# Fitting a helical minibinder to a tetratricopeptide repeat protein

The site on this tetratricopeptide repeat protein mixes aromatic and aliphatic side chains with charges of both signs. A binder has to cover the nonpolar surface while leaving nearby charged groups either paired or exposed to water. The candidate here was a 73-residue minibinder with three helices.

Target sequence: MAAKPLPPEIAEAFQAHTLRARTAWKAGDIAAAEADYLAAWALLPEPKLAYDRAQSMTGGLVKFFRDTHQPAKARPWLERMREAYGPADGTGHVEFMAATVDHEAGDLDAAYRGFHAQYQRFKKRPFEGEDPKYLAFYLKRASGG

Starting binder sequence: MTEEEIQFLVNKVREAIDFGKDNAKELLEKLEKEYEKYAKENKSPKAAEFYKRIKGEMIELKKLLKIVEEEKQ

Predicted complex (target, then binder):
């Protein structure tokens, strides 16, 4: 499915919010970062899932809540991410990210099962460019360690 | 890569930049290679429209990456 680009004026406002959110996150202001990321999401016209930024925003908000130690908040965004990628996600990115949320929540058996399913389908491809600890965790468990 | 796969890679680059992943530059370099390969392999008018759109997104993403990299200094 081809995703739609944002109208230029919306894209400019969207970028302003994501830049502010990123800056706030680096400064440790998690509440401000969240507010600005959600403001960017709110700028997507309905239906939001028709736009290319739906994938990057849903995946990114999963990462944000995972990395700020809020896995319960990440889980609704995983569901939105599944919608944005569709049921035939041929990249493995959605379920890879789900496994990383399980990992950071301490559900290591669930994380392993999730990573294993993606590794069987795609090998290292979903892990490429992601935090290297996730591939290291998977390979250690797969080898019996 | 298919058009869908290239669009996914565009989305991954944007995710990496907007959400502070360390691999944003590496992903953008991969996108550039795959975009150039697609352009060589696909000469139809439909492919030309996709090519123009992705080129515009890459230019925007390069500018954005430069902005976030300069904030570290």
């Amino acid at each position: 499915m081809a995703a739609k680009p944002l109208p230029p004026e919306i894209a400019e406002a969207f970028q302003a919010h994501t830049l502010r959110a990123r800056t706030a996150w680096k400064a440790g202001d998690i509440a401000a970062a969240e507010a600005d990321y959600l403001a960017a999401w709110a700028l997507l016209p309905e239906p939001k899932l028709a736009y290319d930024r739906a994938q990057s925003m849903t995946g990114g908000l999963v990462k944000f809540f995972r990395d700020t130690h809020q896995p319960a908040k990440a889980r609704p965004w995983l569901e939105r991410m599944r919608e944005a990628y569709g049921p035939a996600d041929g990249t493995g990115h959605v379920e890879f990210m789900a496994a990383t949320v399980d990992h950071e929540a301490g559900d290591l058996d669930a994380a392993y099962r999730g990573f294993h399913a993606q590794y069987q389908r795609f090998k290292k491809r979903p892990f490429e460019g992601e935090d290297p600890k996730y591939l290291a965790f998977y390979l250690k468990r797969a080898s019996g360690g | 890569m298919t058009e869908e796969e290239i669009q996914f890679l565009v989305n991954k680059v944007r995710e990496a930049i907007d959400f502070g992943k360390d691999n944003a530059k590496e992903l953008l370099e991969k996108l550039e290679k795959e975009y150039e390969k697609y352009a060589k392999e696909n000469k139809s008018p439909k492919a030309a429209e996709f090519y123009k759109r992705i080129k515009g997104e890459m230019i925007e993403l390069k500018k954005l990456l430069k902005i976030v990299e300069e904030e570290k200094q």

No assay was involved: all structures and binding outcomes below were computed predictions. Each mutant was made from the running best and compared with it, and only advantageous ones were carried forward.

## Helix 1 and its surroundings

The first mutant combined binder Glu15 to Ala, Gly20 to Phe and Glu71 to Lys, and was predicted to be severely damaging. Glu15 had lain against target Ser56, Gly59 and Gly60 and hydrogen-bonded to His93, whereas alanine reached only Ser56. The new Phe20 met target Thr18, Leu19 and Arg22, and position 71 exchanged a hydrogen bond with target Thr23 for contact with Leu19. A salt bridge from binder Lys21 to target Glu130 also disappeared. The polar losses may have outweighed the added packing, but no single mutation could be blamed.

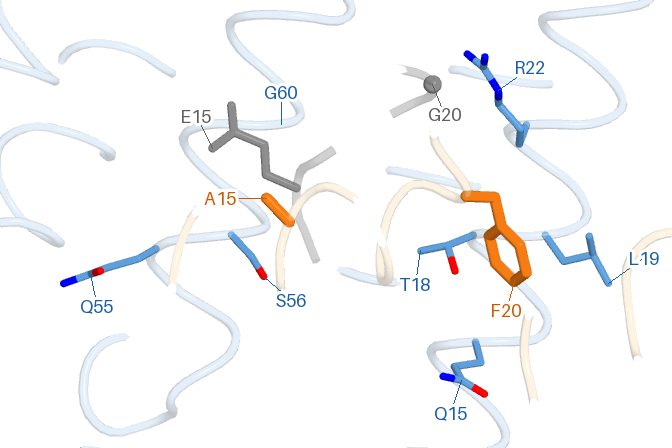
Binder Glu15 to Ala and Gly20 to Phe near target Thr18, Leu19, Arg22, Ser56 and Gly60, with old side chains gray, new ones orange and target residues blue. In every panel, a dashed line is a polar contact in that particular model; a bond that most other predictions lack is treated as absent in the text.

Binder Phe8 to Met was predicted to be advantageous and became the running best. The ring had touched target Tyr85, Thr91 and His93, and methionine retained the latter two. Binder Asn11 gained a hydrogen bond to target Tyr85, although binder Glu15 lost its bond to His93. A flexible side chain may have suited this partly polar patch better than a rigid ring.

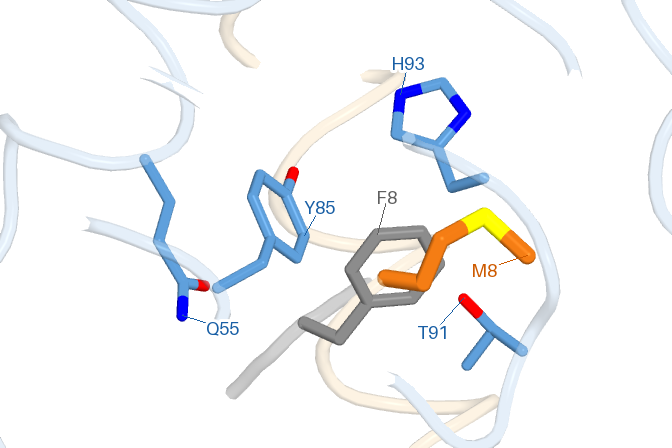
Binder Phe8 to Met beside target Tyr85, Thr91 and His93.

One turn along the helix, binder Asn11 to Tyr was also predicted to be advantageous, and joined Met8 in the running best. Hydrogen bonds to target Gln55 and Tyr85 gave way to packing against the same pair. Tyrosine perhaps fitted that surface better than the amide had, though this did not establish a need for a ring.

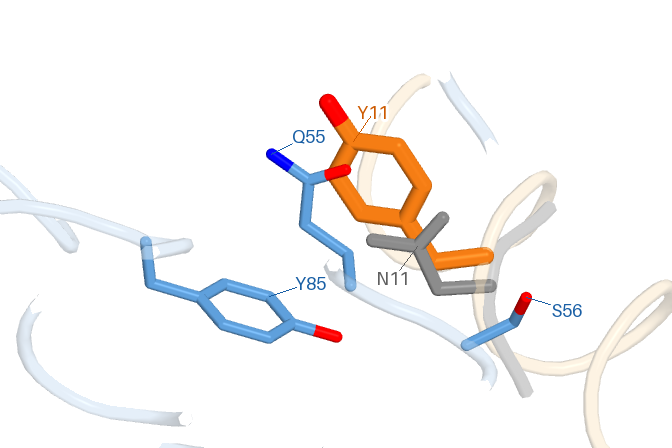
Binder Asn11 to Tyr with target Gln55, Ser56 and Tyr85.

## The turn from helix 1 into helix 2

Changing binder Asp18 to Phe was predicted to be tolerated, without benefit, so it was not kept. Aspartate had touched target Thr18, with backbone hydrogen bonds to Arg22 and Tyr37. Phenylalanine extended the contact to target Phe14 and Arg53 but kept only the Tyr37 bond. There appeared to be room for a ring, yet filling it was not enough.

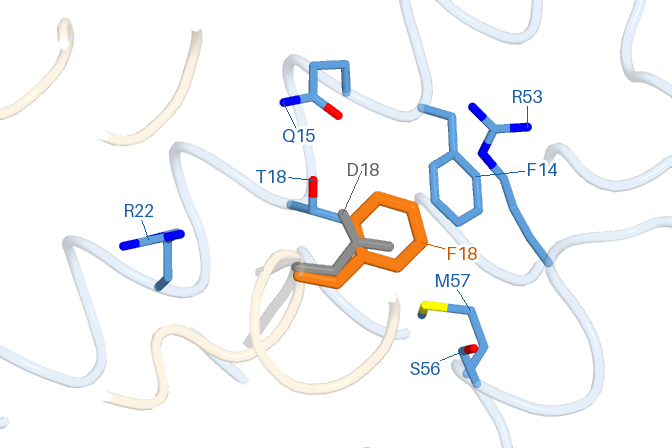
Binder Asp18 to Phe among target Phe14, Thr18, Arg22 and Arg53.

The prediction for binder Asn23 to Thr, in helix 2, was neutral. Asparagine had only grazed target Gly129 and threonine made no lasting contact, so this position probably contributed little.

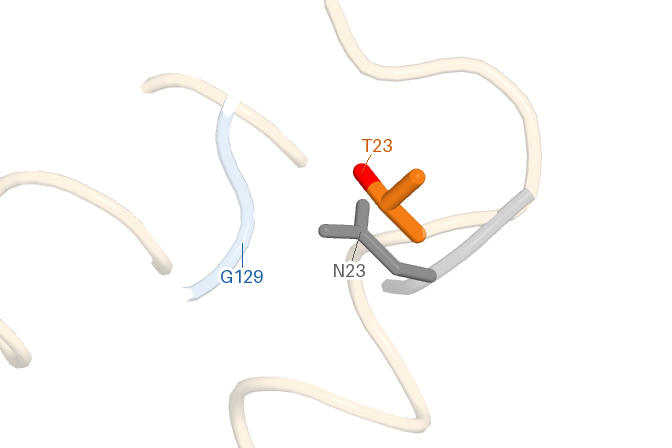
Binder Asn23 to Thr near target Gly129.

Binder Phe19 to Tyr was predicted to be damaging. Phenylalanine had occupied a largely hydrophobic pocket formed by target Trp25, Tyr37, Met57, Gly60 and Leu61. Tyrosine kept only Trp25 of these, meeting target Lys63 and hydrogen-bonding to Asp67 as the binder shifted. Burying an unpaired hydroxyl is costly, which may explain why the ring moved toward polar partners.

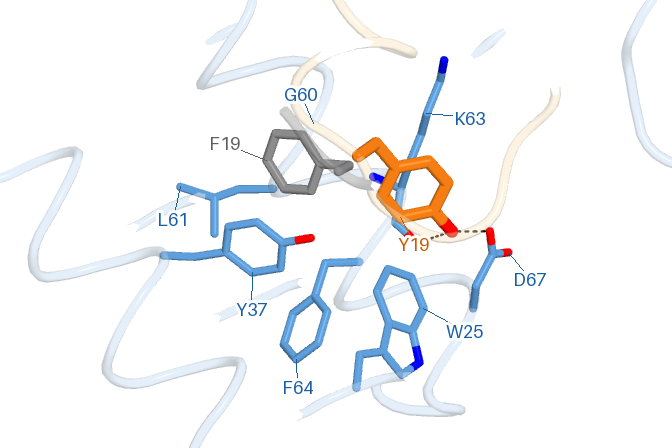
Binder Phe19 to Tyr with target Trp25, Tyr37, Leu61, Lys63 and Asp67.

Early in helix 2, binder Lys21 to Pro was predicted to be highly damaging. Lysine had rested against target Trp25, and the mutant could not be placed on the target with any confidence. Proline restricts the backbone and may have disturbed the turn in this particular sequence, but there were no reliable new contacts to support an explanation.

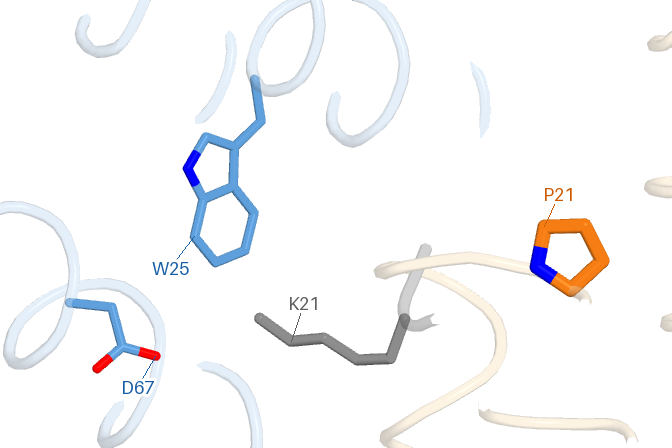
Binder Lys21 to Pro, overlaid on the earlier design's pose, near target Trp25 and Asp67.

## Helix 3 and the periphery

Binder Leu64 to Asp was predicted to be tolerated. Leucine had leaned on target Gln15, while aspartate hydrogen-bonded to it and formed a salt bridge with Arg53. The cost of stripping water from a carboxylate may have cancelled those gains.

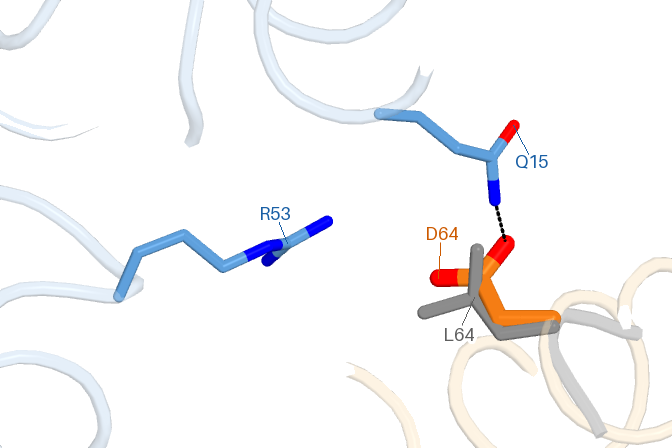
Binder Leu64 to Asp with target Gln15 and Arg53.

Together, binder Glu29 to Lys in helix 2 and Ile67 to Pro and Lys72 to Glu in helix 3 were predicted to be damaging. None of these positions held a persistent target contact before or after, but binder Glu71 lost its salt bridge to target Arg22. Proline could have distorted helix 3, although its effect was not separated from the charge reversals.

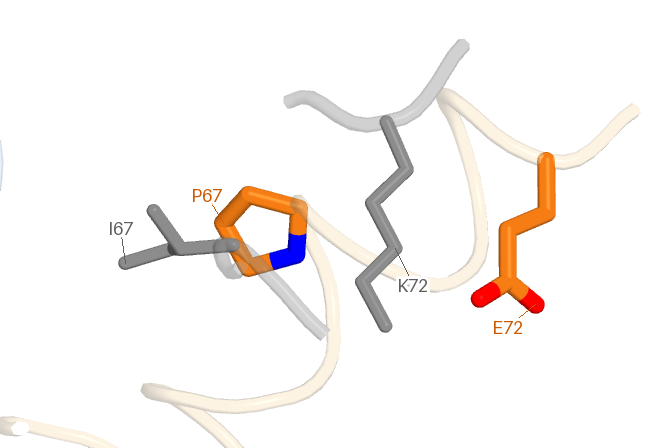
Binder Lys72 to Glu and Ile67 to Pro, with the old binder overlaid on the new pose and no target residue near enough to draw.

## The middle and end of helix 1

With binder Tyr11 to Ser, predicted binding was essentially unchanged, and tyrosine stayed. In place of the ring's packing against target Gln55 and Tyr85, serine touched Gln55 and hydrogen-bonded to Tyr85 and the Ser56 backbone. Well-placed polar contacts could apparently substitute for aromatic bulk, though the contacts did not make clear why asparagine had fared less well.

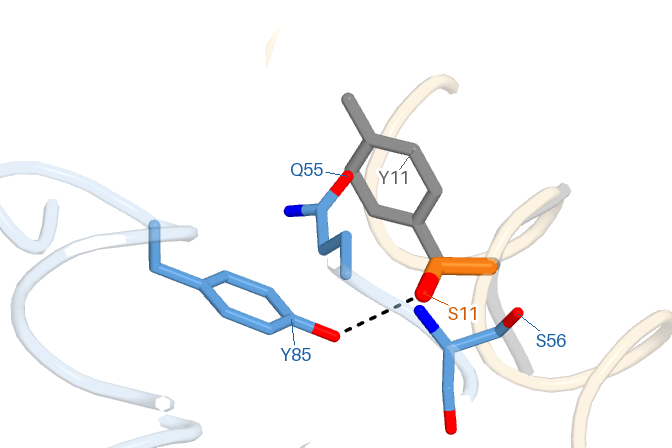
Binder Tyr11 to Ser beside target Gln55, Ser56 and Tyr85.

Binder Asp18 to Gly was predicted to be damaging. The backbone hydrogen bond to target Tyr37 survived, but the bond to Arg22 and the contact with Thr18 did not. Since aspartate and phenylalanine had performed alike, the position probably needed a side chain to cover Thr18 or steady the helix, more than it needed a charge.

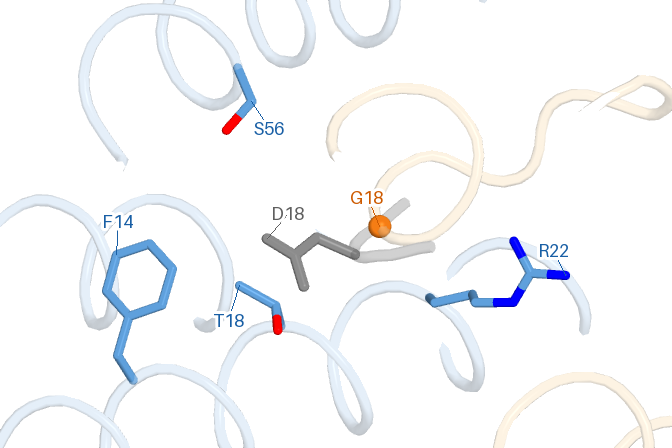
Binder Asp18 to Gly near target Phe14, Thr18 and Arg22.

Next door, binder Phe19 to Ala was likewise predicted to be damaging. All its packing with target Trp25, Tyr37, Met57, Gly60 and Leu61 vanished, and the repositioned binder made only a backbone hydrogen bond to Tyr37 from this residue. Taken with the tyrosine mutant, this suggested that the pocket called for a side chain both large and nonpolar.

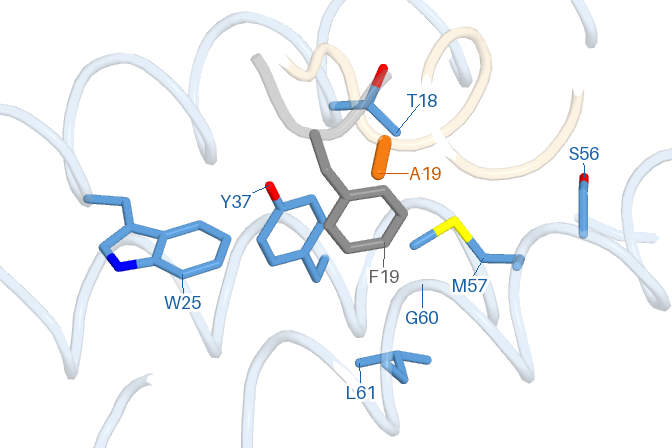
Binder Phe19 to Ala among target Trp25, Tyr37, Met57, Gly60 and Leu61.

## Along helix 1 to the start of helix 2

A mutant carrying binder Glu5 to Lys, Met8 to Leu and Arg14 to Lys was predicted to be tolerated. Position 5 traded its salt bridge with target Arg125 for packing and a backbone hydrogen bond. Met8 had touched target Tyr85, Thr91 and His93 in the running best, and leucine kept only His93. Lys14 escaped the like-charge approach to target Arg53 but scarcely reached Ser56. The binder shifted, and gains and losses seemed to balance.

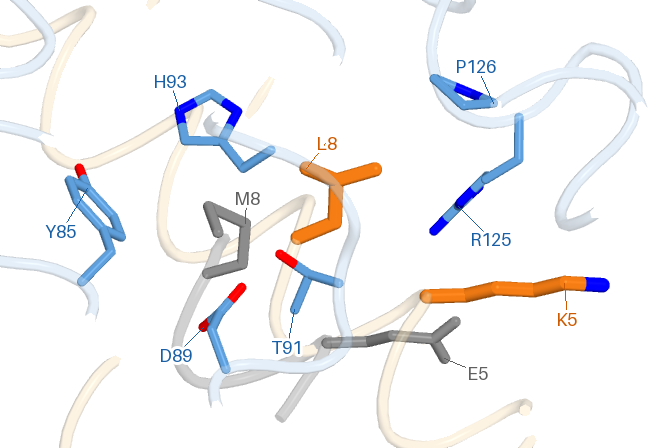
Binder Met8 to Leu and Glu5 to Lys with target Tyr85, Thr91, His93 and Arg125.

On its own, binder Glu5 to Leu made no real difference to the prediction. The salt bridge to target Arg125 was replaced by packing against Phe122 and Arg125, again with a change of pose. That charge pair therefore looked replaceable.

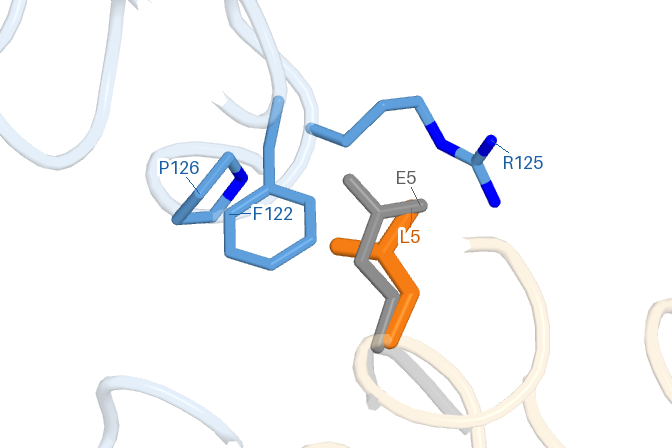
Binder Glu5 to Leu near target Phe122, Arg125 and Pro126, with the old binder overlaid on the new pose.

Binder Glu5 to Val, Lys12 to Glu and Lys21 to Arg were predicted to be tolerated as a set. Valine only brushed target Thr91 and Arg125. Position 12 gave up a salt bridge with target Glu130, now a like-charged neighbor, for one with Lys63 and a hydrogen bond to His93. Position 21 moved from target Trp25 to the similarly charged Lys63. New attractions and repulsions may have offset each other.

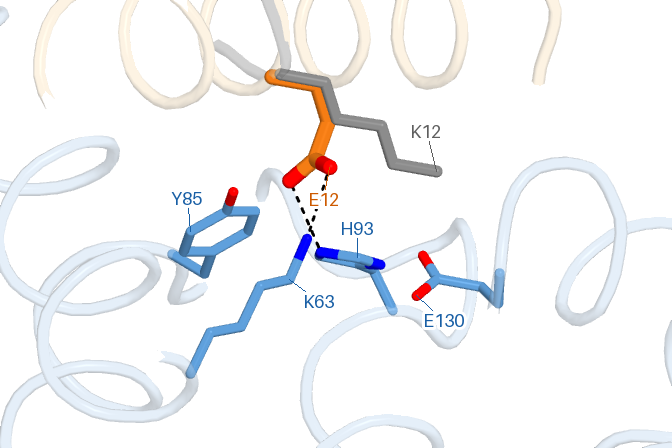
Binder Lys12 to Glu with target Lys63, His93 and Glu130.

The combination of binder Ala16 to Leu, Asp18 to Phe and Lys21 to Pro was predicted to be advantageous and became the running best. Leu16 lightly touched target Lys63, where alanine had made no stable contact. Phe18 added target Phe14 and Arg53 to the Thr18 contact and kept the backbone bonds to both Arg22 and Tyr37. Position 21 left target Trp25 for Arg22, and the binder shifted, bringing its N-terminal end against target Phe122 and Arg125.

Alone, Phe18 had been neutral and Pro21 highly damaging, so the effect of proline depended on its neighbors. The larger side chains may have supported a turn geometry that accommodated it, but Leu16 was never tested separately and the credit belonged to the set.

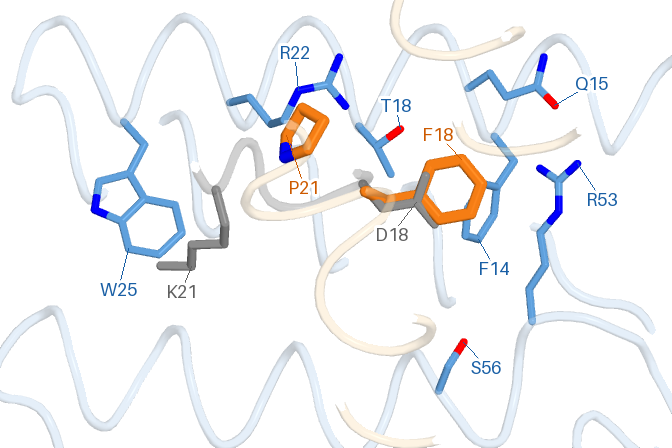
Binder Asp18 to Phe and Lys21 to Pro among target Phe14, Thr18, Arg22, Trp25 and Arg53.

## The whole interface

The best design overall carried Phe8 to Met, Asn11 to Tyr, Ala16 to Leu, Asp18 to Phe and Lys21 to Pro. It was predicted to be far better than the starting binder, with a confidently modelled interface.

Final binder sequence: MTEEEIQMLVYKVRELIFFGPDNAKELLEKLEKEYEKYAKENKSPKAAEFYKRIKGEMIELKKLLKIVEEEKQ

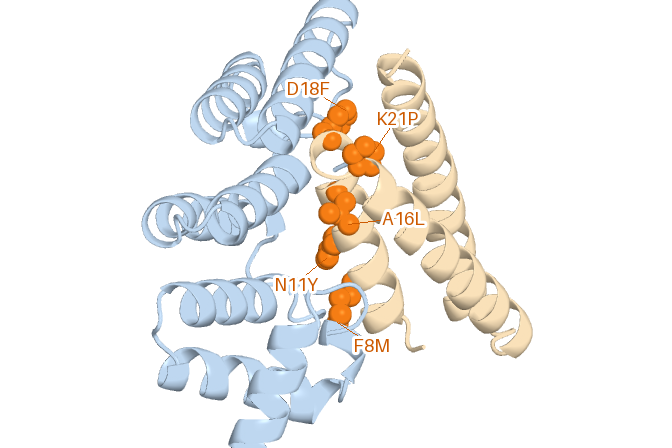
The final complex, with the target pale blue, the binder pale orange and side chains that differ from the start as orange spheres.

The predictions favored an interface carried by binder helix 1. Its clearest requirement was a large nonpolar side chain at position 19, where phenylalanine finally sat among target Trp25, Tyr37, Met57, Gly60, Leu61 and Phe64. Binder position 18 accepted aspartate or phenylalanine over target Thr18. Methionine was preferred to phenylalanine at binder position 8, and either tyrosine or serine served at 11, beside target Tyr85. Binder Glu15, ultimately paired with target Lys63 and hydrogen-bonded to Tyr85 and His93, looked worth preserving, although it was never mutated alone. Binder positions 5, 23 and 64 were permissive.

The predictions disfavored tyrosine or alanine at binder position 19, glycine at 18, proline at 21 without the accompanying mutations at 16 and 18, and possibly proline within helix 3. Extra contacts alone did not reliably help, and the residues around the turn into helix 2 were best judged as a group.